Designing an antibody Fv against CyaY

The starting design is an antibody Fv, a heavy and a light variable domain, set against the iron-sulfur cluster assembly protein CyaY from an Oceanospirillaceae bacterium. Every structure and effect described here is a model's prediction, and none has been checked by experiment.

Target: MNEAQYHAQLDELMVELEEILDEAETDLDFVTSGGLMTITCESGVQLIVSRQAPLLQLWLASPAGGMRFVFDNEASVWQQDDEQAASFGAVIGQILAQFAGEELDCMSLDAID

Starting design: VH: QVQLVQSGAEVKKPGSSVKVSCKASGGISSSPFTSWVRQAPGQGLEWMGWIALKKGKTNYAQKFQGRVIITADESSNTAYMELNSLKSEDTAVYYCAKETVLFVETPDGITQLPKLIWGQGTMVTVSS VL: DIVLTQTPLSLPVSLGDQASISCRSSQSLLSSNGKTYLHWYLQKPGQSPKLLIYKVSNRFSGVPDRFSGSGSGTDFTLKISRVEAEDLGVYFCSQNLKSFRYTFGAGTKLELK

Predicted structure:
Amino acid sequence: MNEAQYHAQLDELMVELEEILDEAETDLDFVTSGGLMTITCESGVQLIVSRQAPLLQLWLASPAGGMRFVFDNEASVWQQDDEQAASFGAVIGQILAQFAGEELDCMSLDAID
Amino acid sequence: QVQLVQSGAEVKKPGSSVKVSCKASGGISSSPFTSWVRQAPGQGLEWMGWIALKKGKTNYAQKFQGRVIITADESSNTAYMELNSLKSEDTAVYYCAKETVLFVETPDGITQLPKLIWGQGTMVTVSS
Amino acid sequence: DIVLTQTPLSLPVSLGDQASISCRSSQSLLSSNGKTYLHWYLQKPGQSPKLLIYKVSNRFSGVPDRFSGSGSGTDFTLKISRVEAEDLGVYFCSQNLKSFRYTFGAGTKLELK
């Protein structure tokens, strides 16, 4: 993956994530600026999704800690570079369930083309 | 918590095919992949392949390449595994499995634990 | 595919014995991220496999501390310090060095003498 492909992938991923969040029933707010999305849950908990272009990585910060994702070409998903090698969609879906209290279908985030 | 429910036991003749289903229910935001693993009586586990549910992309173990077809119906959250040209050594319990993510509280904070969720298994018997 | 070779295939024990099970991989399970993707499962008769140890040495939630895992690269060991009746069954090592592409050892049957 080159830097142009990286940005194209993440542009689409961010749009898809915004669409998922817009359909939430709980009071979620989000702001996207400068390659960084800040999601504010009803409780006041913040989740931060950010680009790390020099590393070609996607980062997620939450009360469960910082998580780093790299693109896996064989599986065509953003894969966690950490404890479980979980997909970005699986991780953020579980984070939203736990900290926003809403089960949102995030599986489309694992199918960005 | 997501649950995986598989289709019932099957008895097949050599040379025929079997198609086993695996439906995910009871949860959202599960892994995009469904894996298939089999276990012959008294034998170990053999990974057969996986499917990416939304994209339909598949990956097969070398042993099964050309004989296994894994498909999915995204609208019903169901994956299928079809094994062709059955032989007596294909008699096994066939499992589907999905990786999920768990966050648990510990004295040191919230930690992530890996978990593989298994279906109940489908016995396929190949006999003449 | 990565081949996992378990020894022994059958391990007869008396309750209270120490047990040791070996798993050898055809190639290193160390990822470029510094993690080693070797796991241990226990399967009891009529049940699906259950996770015991993930990433070499980490006990899954609820797994007793009499279970320990060790090893690196291609050589791994599961130890049970004092075997109890509930520990009987078949133990499998497993790897997923590449995302969701699992292979398994042939299993070790832990059984009473």

Numbering runs sequentially along each chain, without an antibody numbering scheme. Binder residues are marked heavy or light, and unmarked residues belong to the target.

The heavy chain makes most of the contacts. From CDR-H3, heavy Phe103 lies among Ala64, Met67, Gln94 and Ile95, heavy Ile110 meets Ala64 and Phe99, and heavy Gln112 hydrogen bonds to Gln80. CDR-H1 and CDR-H2 cover the stretch from Asn73 to Val77 and the target's C-terminal region. The light chain adds polar contacts with Asp72, Asp82 and Glu83.

1. Heavy p.Lys54Tyr is evaluated for its effect on binding, and the predicted call is favorable. The CDR-H2 lysine rests against Met107 and Ala111, in a target helix, and tyrosine keeps the same partners. Both are nonpolar, so a broad ring probably covers them better than a flexible, charged chain does. This mutant becomes the best design so far.

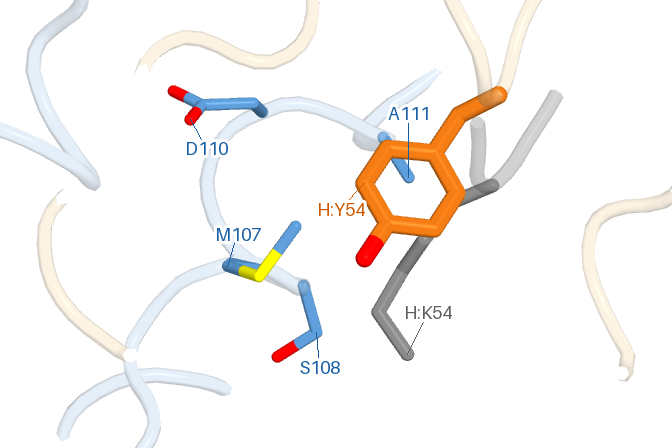
Heavy p.Lys54Tyr is shown beside Met107, Asp110 and Ala111, with the old side chain gray, the new one orange and target residues blue. These views use one predicted model apiece and draw its polar contacts as dashes; only those that persist from model to model count as bonds in the text.

2. Swapping in heavy p.Phe103Gln is expected to leave a much weaker binder. In the best design so far, this CDR-H3 ring sits among Ala64, Met67, Gln94, Ile95 and Phe99, while its backbone hydrogen bonds to Gln98. With glutamine, the model cannot place the binder reliably, so no new contacts can be read. A polar amide is probably a poor filling for this largely hydrophobic pocket, and phenylalanine stays.

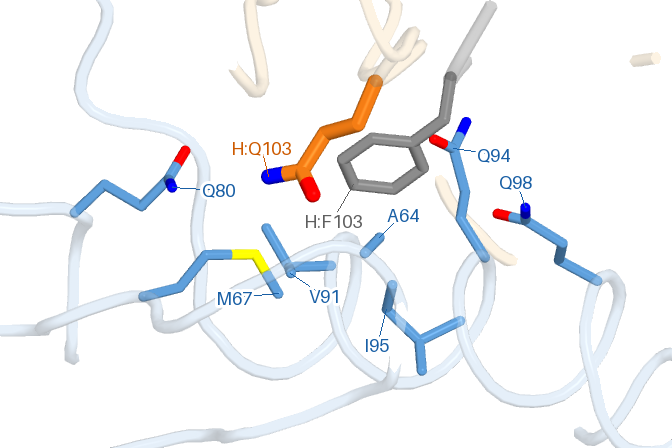
Heavy p.Phe103Gln is shown with target Ala64, Met67, Gln94 and Ile95.

3. Against the best design so far, the mutant combining heavy p.Tyr54Gly and light p.Ser99Pro loses heavily on predicted affinity. Glycine gives up Met107 and only grazes Ala111, while the CDR-L3 proline lies against Ala85, as the serine does at this stage. Nearby, heavy Lys55 trades its hydrogen bond to the Ser76 backbone for a salt bridge with Asp113. Uncovering the helix is a plausible cost, but proline may also strain its loop, and the two effects cannot be separated. Neither substitution is kept.

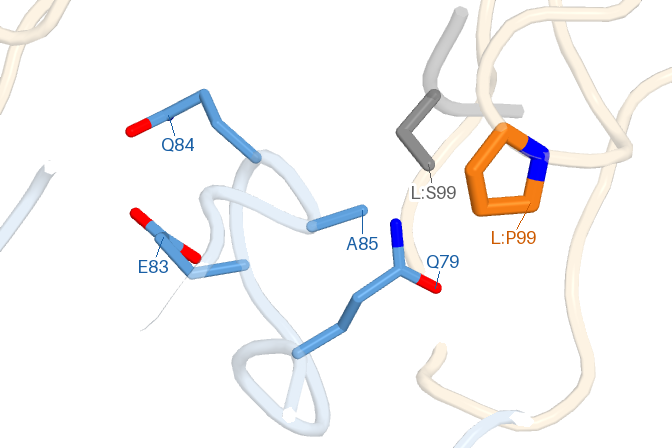
Light p.Ser99Pro is shown near target Gln79, Glu83, Gln84 and Ala85.

4. Computed binding strength for heavy p.Phe103Asn seems far lower than for the best design so far. Again, the phenylalanine's well-defined seat gives way to an uncertain placement of the binder. Asparagine is polar and shorter even than glutamine, so it presumably cannot replace the ring's contact with Met67, Ile95 and Phe99. The mutant is dropped.

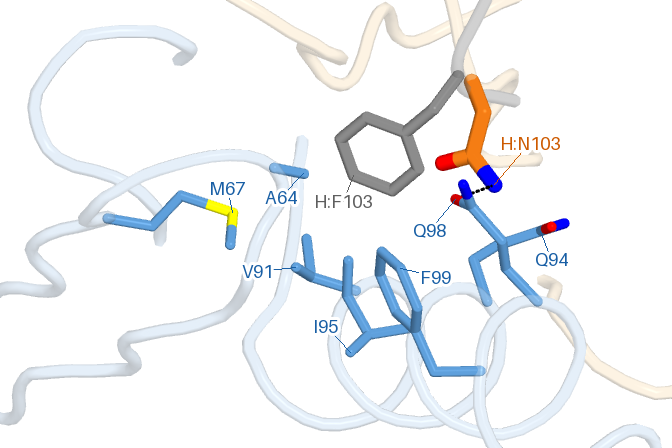
Heavy p.Phe103Asn is shown with target Ala64, Met67, Ile95 and Phe99.

5. With heavy p.Phe103Tyr, predicted binding weakens sharply. Tyrosine keeps the ring and adds only a hydroxyl, yet the model again finds no dependable arrangement of the complex. Aromatic character alone is therefore not enough. Taken together, the substitutions here suggest a snug pocket that accepts neither a polar group nor extra length, so phenylalanine remains.

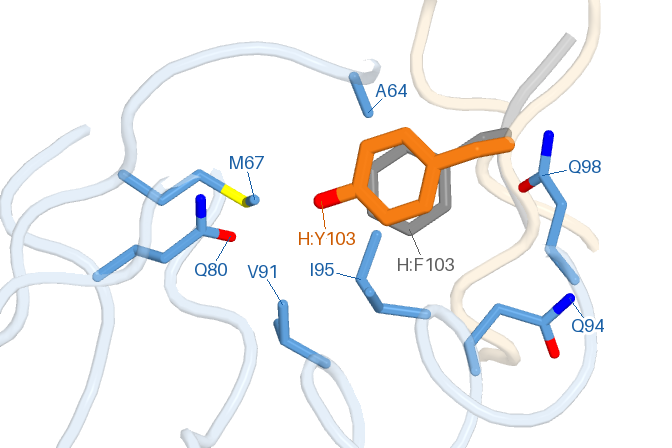
Heavy p.Phe103Tyr is shown with target Ala64, Met67, Gln94 and Ile95.

6. As far as modelled binding goes, light p.Asn96Pro is strongly beneficial. Neither residue holds a lasting contact with the target from this CDR-L3 position, so the effect appears indirect. Light Ser99 gains hydrogen bonds to Asp72 and Glu74, and heavy Lys57 gains one to the Glu74 backbone, while heavy Pro32 leaves Ser87 and heavy Lys55 no longer rests against Ser76. Proline restricts the backbone and may hold the loop in a shape that suits the target. This mutant is now the best design so far.

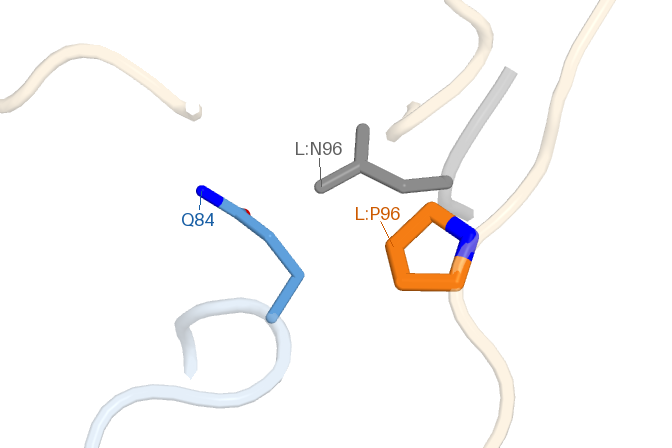
Light p.Asn96Pro is shown with target Gln84.

7. Heavy p.Ile28Thr is assessed next, and the predicted call is unfavorable. The CDR-H1 isoleucine leans on Glu103 in a target loop, whereas threonine lies against Asp105 instead. Even a charged residue has nonpolar carbons in its side chain, and the smaller, more polar threonine probably covers such surface less well. Isoleucine is retained.

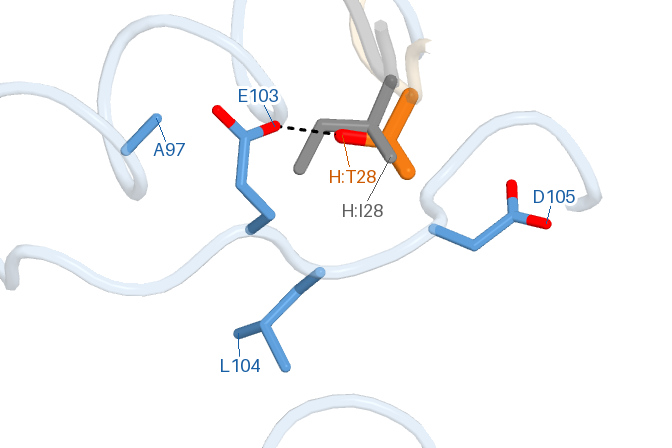
Heavy p.Ile28Thr is shown beside target Glu103, Leu104 and Asp105.

8. Swapping in heavy p.Ile28Val should leave an about equally good binder, by the model's estimate. Valine keeps the contact with Glu103 and also reaches Leu104. It has nearly the shape of threonine, with a methyl in place of the hydroxyl, so the comparison suggests that nonpolar character matters more here than length. With no clear gain, isoleucine stays.

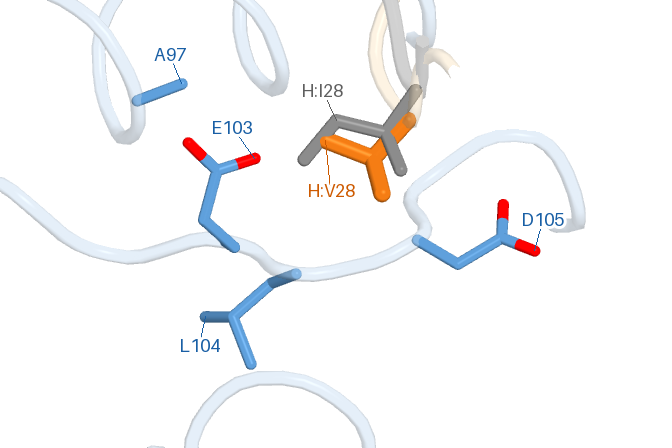
Heavy p.Ile28Val is shown beside target Glu103, Leu104 and Asp105.

9. Against the best design so far, heavy p.Trp50Phe loses by a wide margin on predicted affinity. Both rings rest on Ala75 from CDR-H2, so the direct contact explains little. Elsewhere, heavy Lys57 loses its bond to the Glu74 backbone, heavy Glu99 leaves Ala85 and light Phe100 leaves Val77, although heavy Pro32 and heavy Lys55 regain their contacts with Ser87 and Ser76. Tryptophan's larger ring system may support the way both chains sit on the target. It is kept.

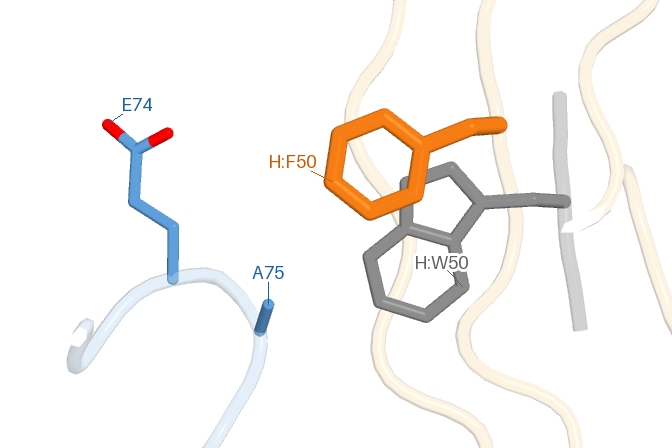
Heavy p.Trp50Phe is shown next to target Glu74 and Ala75.

10. Binding strength for heavy p.Trp50Arg is predicted to be lower than for the best design so far. Arginine only brushes Ala75 and forms no salt bridge with neighboring Glu74. Heavy Lys57 moves onto Ala75, but heavy Ser29 loses a hydrogen bond to Gln94, and light Ser99 no longer lies against Glu74. Neither replacement reproduces tryptophan's broad, rigid shape, which may be what the site needs, though the contacts do not explain why arginine costs less than phenylalanine. Tryptophan stays.

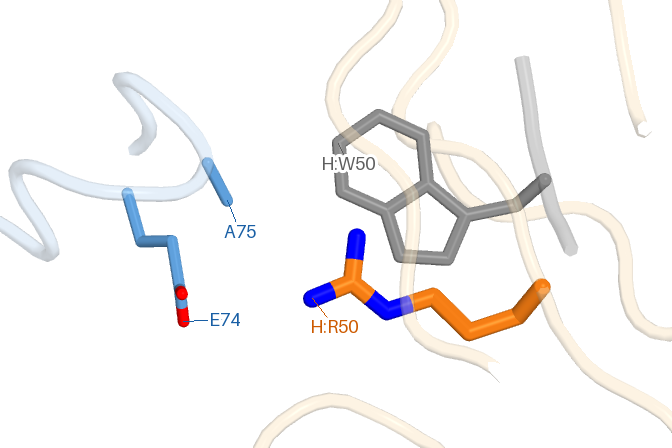
Heavy p.Trp50Arg is shown next to target Glu74 and Ala75.

11. With heavy p.Phe33Leu and heavy p.Gln112Asn together, modelled binding weakens greatly. The CDR-H1 phenylalanine spans Ala75 and Val77, whereas leucine scarcely reaches Ala75. Asparagine preserves the hydrogen bond to Gln80 and adds one from its backbone to Gln84, but other bonds disappear, including that from the heavy Phe103 backbone to Gln98. The lost aromatic cover is a reasonable suspect, although neither substitution is tested alone. Both are discarded.

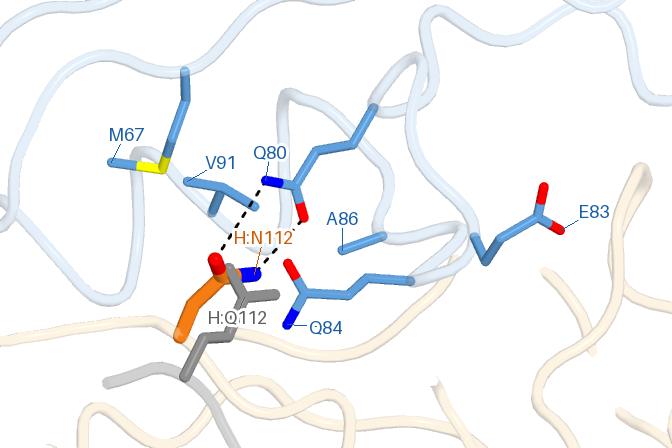
Heavy p.Gln112Asn is shown with target Gln80, Glu83 and Gln84.

12. For predicted binding, the pairing of heavy p.Ser31Ile and heavy p.Glu99Tyr is detrimental. The CDR-H1 serine skims Ala90 and Met107, and isoleucine skims only Met107. The CDR-H3 glutamate lies against Ala85, while tyrosine finds no consistent partner. Heavy Ser29 also loses its hold on Gln94. The added bulk thus buys no new interface and may displace neighboring residues, though the cost cannot be assigned to either substitution. Neither is carried forward.

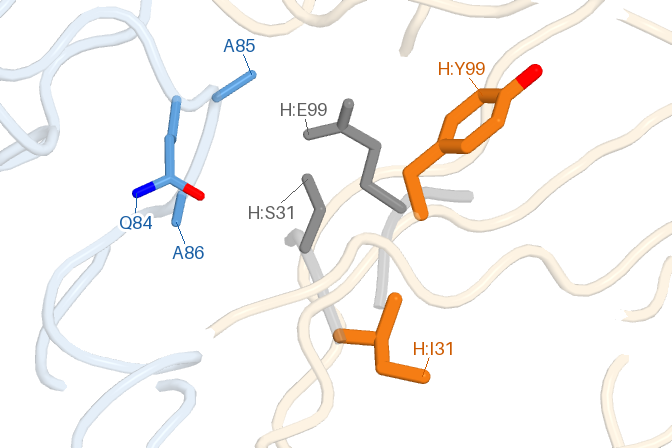
Heavy p.Glu99Tyr and heavy p.Ser31Ile are shown with target Gln84, Ala85 and Ala86.

13. Light p.Pro96Gly is evaluated, and the computed call is unfavorable. Glycine comes just within reach of Glu83, where proline has no regular partner. However, the bonds from light Ser99 to Asp72 and from heavy Lys57 to the Glu74 backbone, both gained with proline, disappear. Glycine is the most flexible residue, so the result supports the inference that stiffness helps this loop. Proline remains.

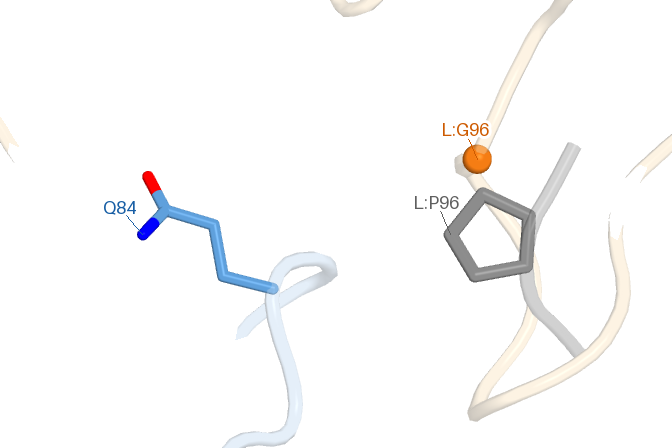
Light p.Pro96Gly is shown with target Gln84.

14. Swapping in heavy p.Ser29Gly and heavy p.Pro114Asn is predicted to give a stronger binder. Glycine surrenders the serine's hydrogen bonds to Gln94 and only grazes that residue and Ala90. In CDR-H3, asparagine settles against Gln84, where proline has no persistent contact at this stage. Heavy Pro32 returns to Ser87, and heavy Lys55 and heavy Lys57 lie against Ser76, while the bonds from light Ser99 to Asp72 and heavy Lys57 to the Glu74 backbone are lost. Better overall seating may outweigh the missing hydrogen bonds, but neither substitution can take the credit alone. Both enter the best design so far.

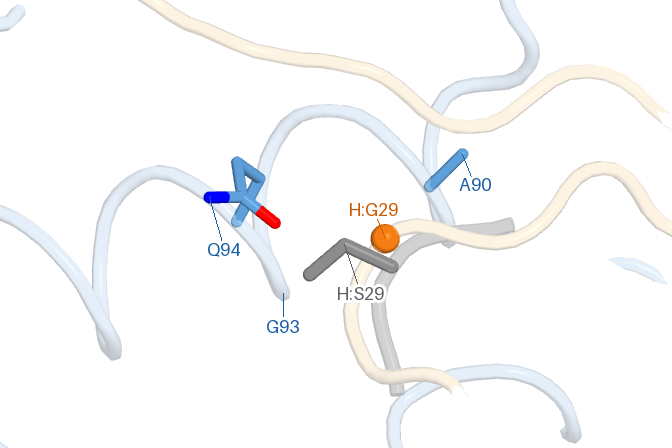
Heavy p.Ser29Gly is shown beside target Ala90, Gly93 and Gln94.

15. Against the best design so far, the mutant with heavy p.Ile28Thr and heavy p.Gln112Pro loses heavily on computed affinity. Isoleucine now rests on Gly93, and threonine instead hydrogen bonds to Gln94 and touches Ala97 and Glu103. Proline, which has neither a side-chain amide nor a backbone NH, forfeits the glutamine's bonds to Gln80 and Gln84. That loss probably contributes, but threonine is also unfavorable alone in an earlier background, so the cost may be shared. Neither is kept.

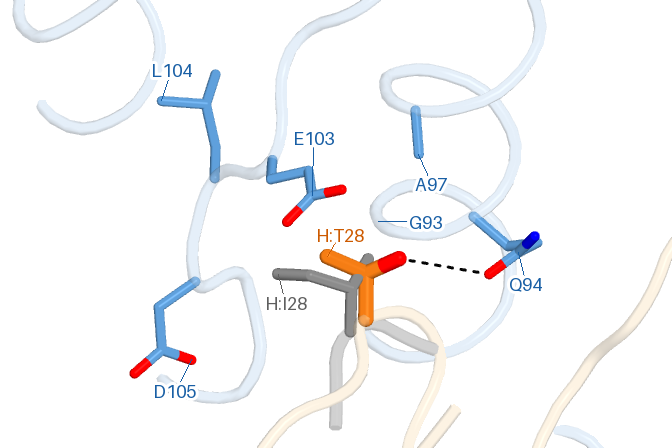
Heavy p.Ile28Thr is shown with target Gly93, Gln94, Ala97 and Glu103.

The best design overall is mutant 14, which carries heavy p.Ser29Gly, heavy p.Lys54Tyr, heavy p.Pro114Asn and light p.Asn96Pro. It is predicted to bind far better than the starting design, and its interface is modelled with confidence.

Final design: VH: QVQLVQSGAEVKKPGSSVKVSCKASGGIGSSPFTSWVRQAPGQGLEWMGWIALYKGKTNYAQKFQGRVIITADESSNTAYMELNSLKSEDTAVYYCAKETVLFVETPDGITQLNKLIWGQGTMVTVSS VL: DIVLTQTPLSLPVSLGDQASISCRSSQSLLSSNGKTYLHWYLQKPGQSPKLLIYKVSNRFSGVPDRFSGSGSGTDFTLKISRVEAEDLGVYFCSQPLKSFRYTFGAGTKLELK

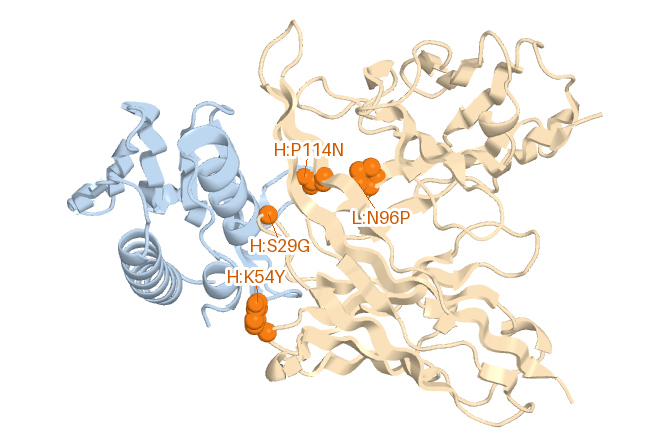
The whole final complex is shown with the target pale blue, the binder pale orange and the side chains that differ from the start as orange spheres.

The predictions favor a binder that lays aromatic side chains on the nonpolar patches of this acidic target. These are heavy Phe103 in the pocket around Met67, Ile95 and Phe99, heavy Trp50 on Ala75 and heavy Tyr54 over Met107 and Ala111. Heavy Phe33 across Ala75 and Val77 probably belongs with them, as does a hydrogen-bonding residue at heavy 112 facing Gln80, though both are changed only in pairs. Heavy 28 suits a branched nonpolar side chain, light 96 suits proline, and heavy Gly29 and heavy Asn114 are favored together. Polar contacts from heavy Lys55, heavy Lys57, heavy Asn59, light Asn33, light Tyr37 and light Lys98 complete the modelled interface but are untested. The predictions argue against polar groups at heavy 103, even tyrosine's hydroxyl, and against threonine at heavy 28, phenylalanine or arginine at heavy 50, and glycine at light 96.